User: How does a nanobody grip a site where greasy side chains and exposed backbone lie among charged groups? My target is an HNH nuclease domain-containing protein.

Target sequence: MEALRKKADDLFFEACRKKYGERCLICGRLYDKAHHFFCKGMFQHLRYDLDNGVNLCMTHHSMIHQTGEKKVVENQIIEIRGKDWFNDLRRRANNMPHSFKSKKWYQDNITRLKEYIYEKNQEEKN

Starting nanobody: QVQLVESGGGLVQAGGSLRLSCAASRSDVRLYYVGWYRQAPGKQRELVADINLFGTTNYADSVKGRFTIARDNAKNTAYLQMNSLKPEDTAVYYCNALVYGGGEESLWGQGTQVTVSS

Expert: It must cover the nonpolar surface while finding partners for the polar groups it shields from water. Every structure and binding change here is a computed prediction rather than an observation. Numbering runs sequentially along each chain, not by an antibody scheme. Each design is compared with the template, meaning the best design so far.

User: Can I order E105W without worrying about losing binding?

Expert: Yes, binding is predicted to improve. Neither the binder's Glu105, in CDR3, nor the tryptophan replacing it holds a lasting contact with the target, so the contacts don't explain the gain. E105W enters the template.

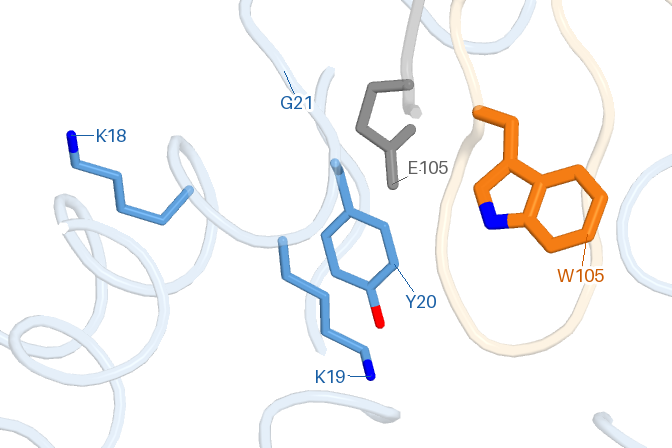
E105W near target Lys19 and Tyr20, with the old side chain gray, the new one orange and target residues blue. Here and below, any dashes link polar atoms that lie close in one sampled model; the description keeps to bonds found in a majority of the models.

User: Suppose someone swapped in E104G. Would that be an upgrade for binding?

Expert: No, a large predicted downgrade. Glu104 in CDR3 rests against the target's Tyr20, and with glycine the nanobody has no reliable placement. Removing that side chain and loosening the loop may both contribute. The template keeps Glu104.

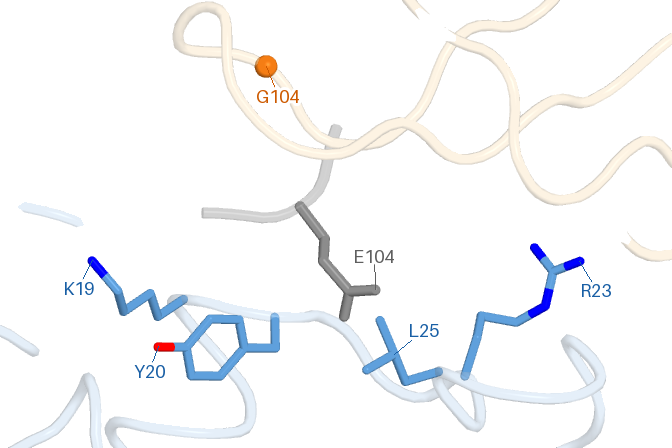
E104G laid onto the template's pose, with target Lys19, Tyr20, Arg23 and Leu25.

User: Would G101T be a gain or a loss for binding to the target?

Expert: A predicted gain. This CDR3 position has no persistent target contact before or after. Threonine might restrict the loop's flexibility, though the contacts offer no explanation. G101T joins E105W in the template.

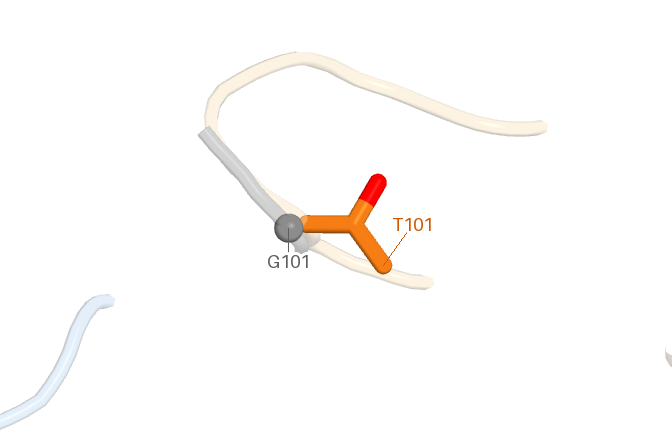
G101T, with no target residue near enough to be drawn.

User: Is the F54T variant worth pursuing for binding?

Expert: No, it is predicted to bind far worse. Phe54 in CDR2 lies across the target's helix at Gln76, Glu79 and Ile80. Threonine is probably too small to cover that surface, and the design's bound arrangement is uncertain. Phe54 stays.

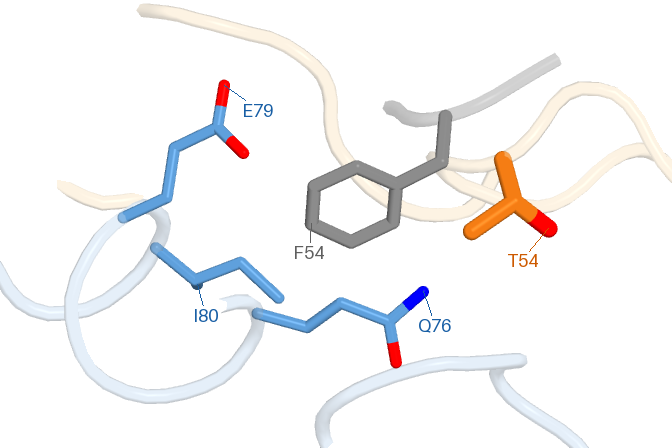
F54T beside target Gln76, Glu79 and Ile80.

User: Is Y33N something I'd regret ordering, binding-wise?

Expert: Probably; computed binding gets much worse. Tyr33 in CDR1 hydrogen-bonds to the target's Arg23 and sits against Arg23, Cys27 and Gly28. Asparagine yields no dependable pose, plausibly because a short amide cannot replace a broad ring on this loop. The template is unchanged.

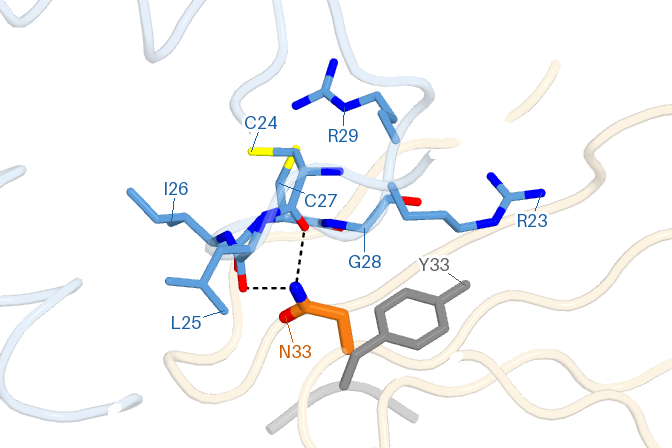
Y33N with the target loop from Arg23 to Arg29.

User: Can I order N52D without risking binding?

Expert: No, binding is expected to drop. Asn52 in CDR2 hydrogen-bonds to the backbone of target Ile26, whereas aspartate only grazes Ile26 and Cys27. The backbone likely needs a donor, which aspartate lacks. The binder's Phe54 gains contact with Ile26, but its Glu104 loses a backbone hydrogen bond to target Lys19. Asn52 remains.

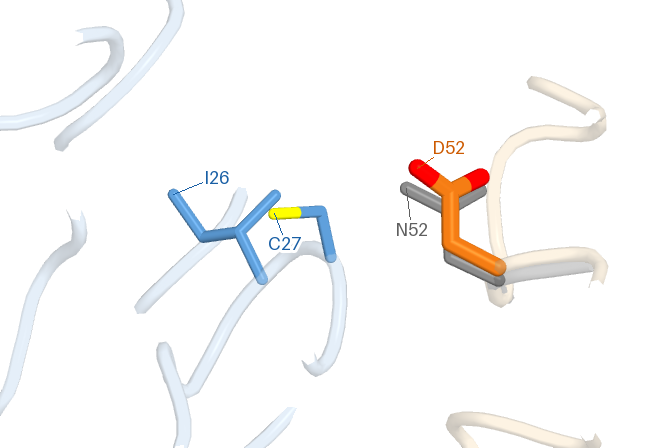
N52D beside target Ile26 and Cys27.

User: Suppose L53W went in. Would that be an upgrade?

Expert: No, a downgrade in modelled binding. Leu53 in CDR2 only brushes the target's Glu79 and Ile80. Tryptophan settles against Glu79, but a bulky ring beside a charged side chain may be a poor trade. The template retains leucine.

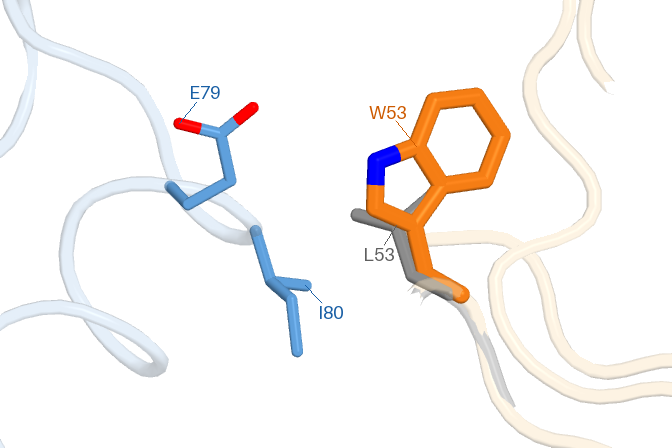
L53W with target Glu79 and Ile80.

User: Would Y100N be a gain or a loss for binding?

Expert: A large predicted loss. Tyr100 in CDR3 nestles against the target's Tyr20 and Arg81. Asparagine exchanges that for a hydrogen bond to the Arg81 backbone, while the binder's Gly102 and Glu104 lose their backbone hydrogen bonds to target Lys19. This suggests that tyrosine also helps position CDR3, and it stays.

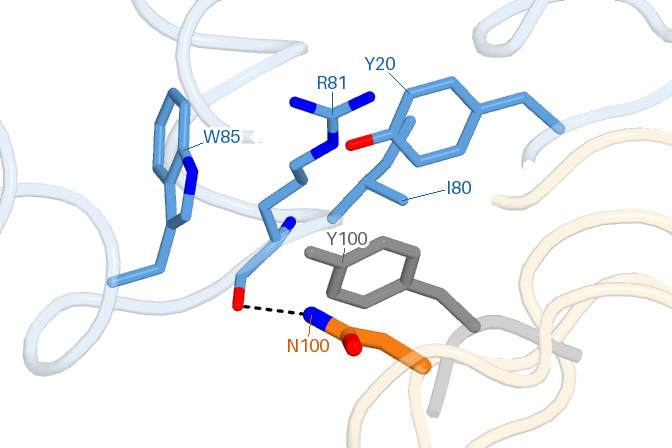
Y100N among target Tyr20, Ile80, Arg81 and Trp85.

User: Is the L53F design worth pursuing?

Expert: No, its predicted binding is far worse. The light touch of the binder's Leu53 on target Glu79 and Ile80 gives way to an uncertain pose. Both aromatic replacements fare poorly, but the larger tryptophan costs less, so size alone is not the explanation. Leu53 is kept.

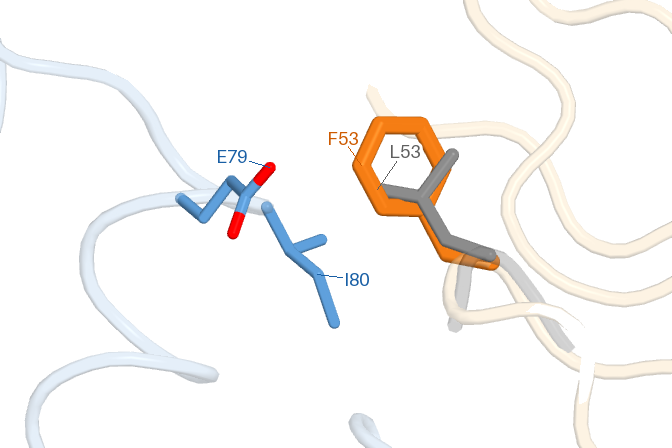
L53F with target Glu79 and Ile80.

User: Would I regret ordering Y33R?

Expert: Probably; modelled binding falls sharply. Without the binder's Tyr33 against target Arg23, Cys27 and Gly28, no convincing bound arrangement emerges. Arginine gives up the aromatic ring and may also be repelled by the target's Arg23 and Arg29. The template keeps tyrosine.

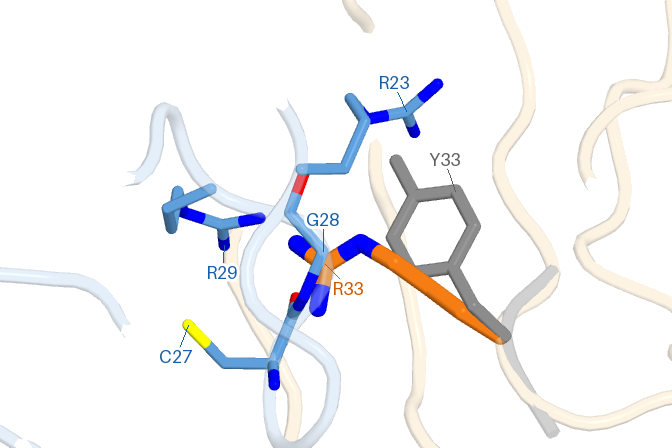
Y33R laid onto the template's pose, with target Arg23, Cys27, Gly28 and Arg29.

User: Can I order Y32W without worrying about binding?

Expert: No, predicted binding drops. Tyr32 in CDR1 leans on the target's Leu25 and Ile80, and tryptophan meets the same residues. The contacts don't settle the cause, although the extra bulk may fit awkwardly. The template stands.

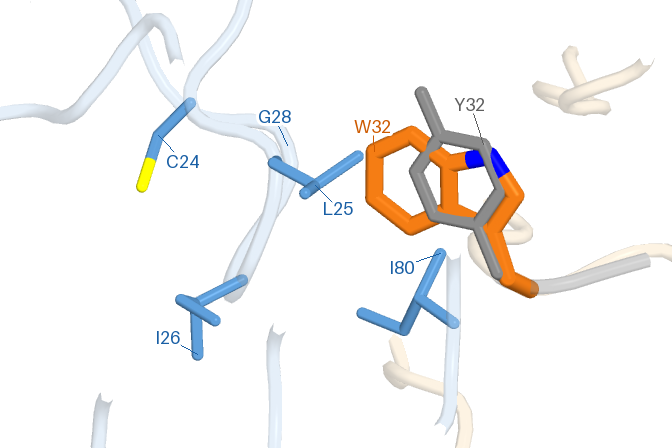
Y32W near target Leu25, Ile26 and Ile80.

User: Suppose someone swapped in Y32N instead. An upgrade?

Expert: Yes, a predicted upgrade. The binder's Asn32 keeps tyrosine's contact with target Ile80 and gives up Leu25. Taken with the tryptophan result, this hints that a compact side chain fits better between the target's loop and helix. Y32N is carried forward.

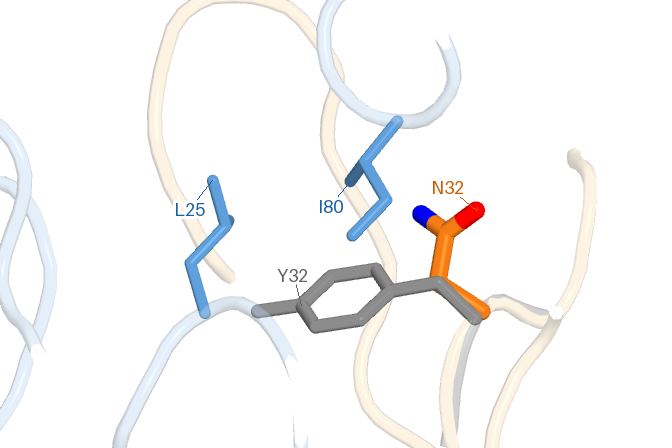
Y32N beside target Leu25 and Ile80.

User: Would S106D be a gain or a loss?

Expert: A gain in computed binding. Ser106 in CDR3 scarcely reaches the target's Arg23, whereas aspartate forms a salt bridge with it. That charge pairing appears to outweigh the lost contact between the binder's Tyr100 and target Tyr20. S106D joins the template.

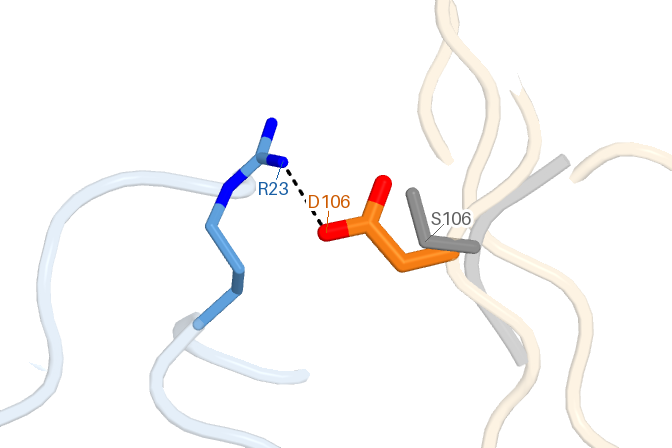
S106D with target Arg23.

User: Is Y100W worth pursuing for binding?

Expert: No, it is expected to bind worse. The binder's Tyr100 now rests on target Arg81. Tryptophan keeps that contact, reaches Tyr20 and hydrogen-bonds to the Arg81 backbone. Yet, as with asparagine, the backbone bond between binder Glu104 and target Lys19 disappears, so local gains may come at the expense of the loop's fit. Tyr100 stays.

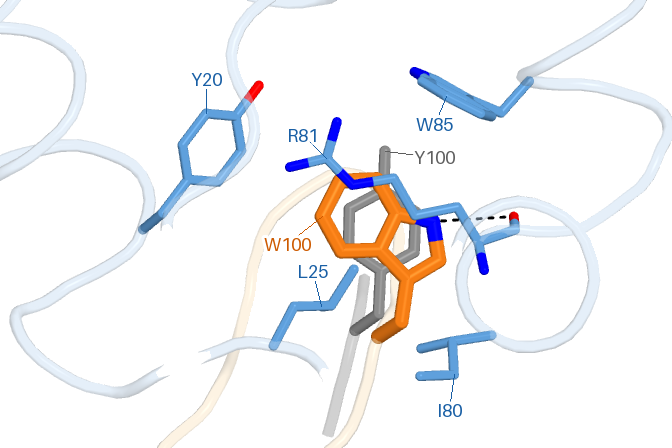
Y100W among target Tyr20, Leu25, Ile80, Arg81 and Trp85.

User: Is Y33I a replacement I'd regret ordering?

Expert: Probably; predicted binding gets worse. In this template, Tyr33 covers the target's Cys27 and Gly28. Isoleucine retains only Cys27, although the binder's Asn32 gains a hydrogen bond to the backbone of target Leu25. A nonpolar side chain seems to substitute partly for the ring, doing less harm than asparagine or arginine. Tyr33 remains.

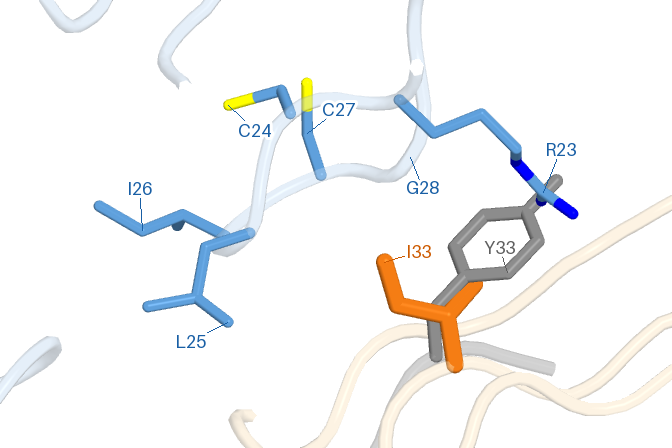
Y33I with the target loop from Arg23 to Gly28.

User: Which design comes out best overall?

Expert: Y32N+G101T+E105W+S106D, which is predicted to bind far better than the start and has a confidently modelled interface.

Final sequence: QVQLVESGGGLVQAGGSLRLSCAASRSDVRLNYVGWYRQAPGKQRELVADINLFGTTNYADSVKGRFTIARDNAKNTAYLQMNSLKPEDTAVYYCNALVYTGGEWDLWGQGTQVTVSS

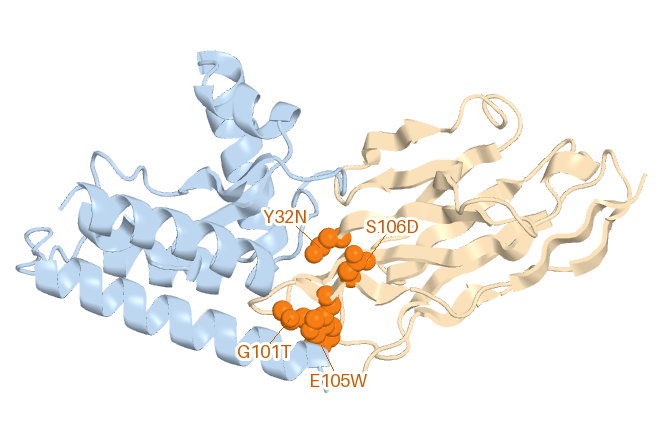
The whole final complex, with the target pale blue, the binder pale orange and the side chains of Y32N+G101T+E105W+S106D as orange spheres.

User: What does this target want from a binder?

Expert: Along the target's loop, the predictions favor the binder's Tyr33 ring over Cys27 and Gly28, and a neutral hydrogen-bond donor, Asn52, at the Ile26 backbone. Target Arg23 takes a salt bridge from the binder's Asp106, a hydrogen bond from Asn96 and packing from Leu98, though the last two are untested by replacement.

On the helix around target Glu79 and Ile80, they favor an aromatic Phe54, an aliphatic Leu53 and a compact Asn32 from the binder. Its Arg30, also untested, bonds to the backbone there and pairs with Glu79.

In CDR3, they favor Tyr100 against target Arg81 and Glu104 against target Tyr20, with the backbones of Gly102 and Glu104 bonded to target Lys19. The binder's Thr101 and Trp105 help without any steady contact.

The predictions argue against removing the rings at binder positions 33 and 54, placing aromatics at 53, enlarging 32, putting an acid at 52 or putting glycine at 104. They also disfavor replacements at 100 that make new contacts while costing CDR3 its backbone pairing with the target.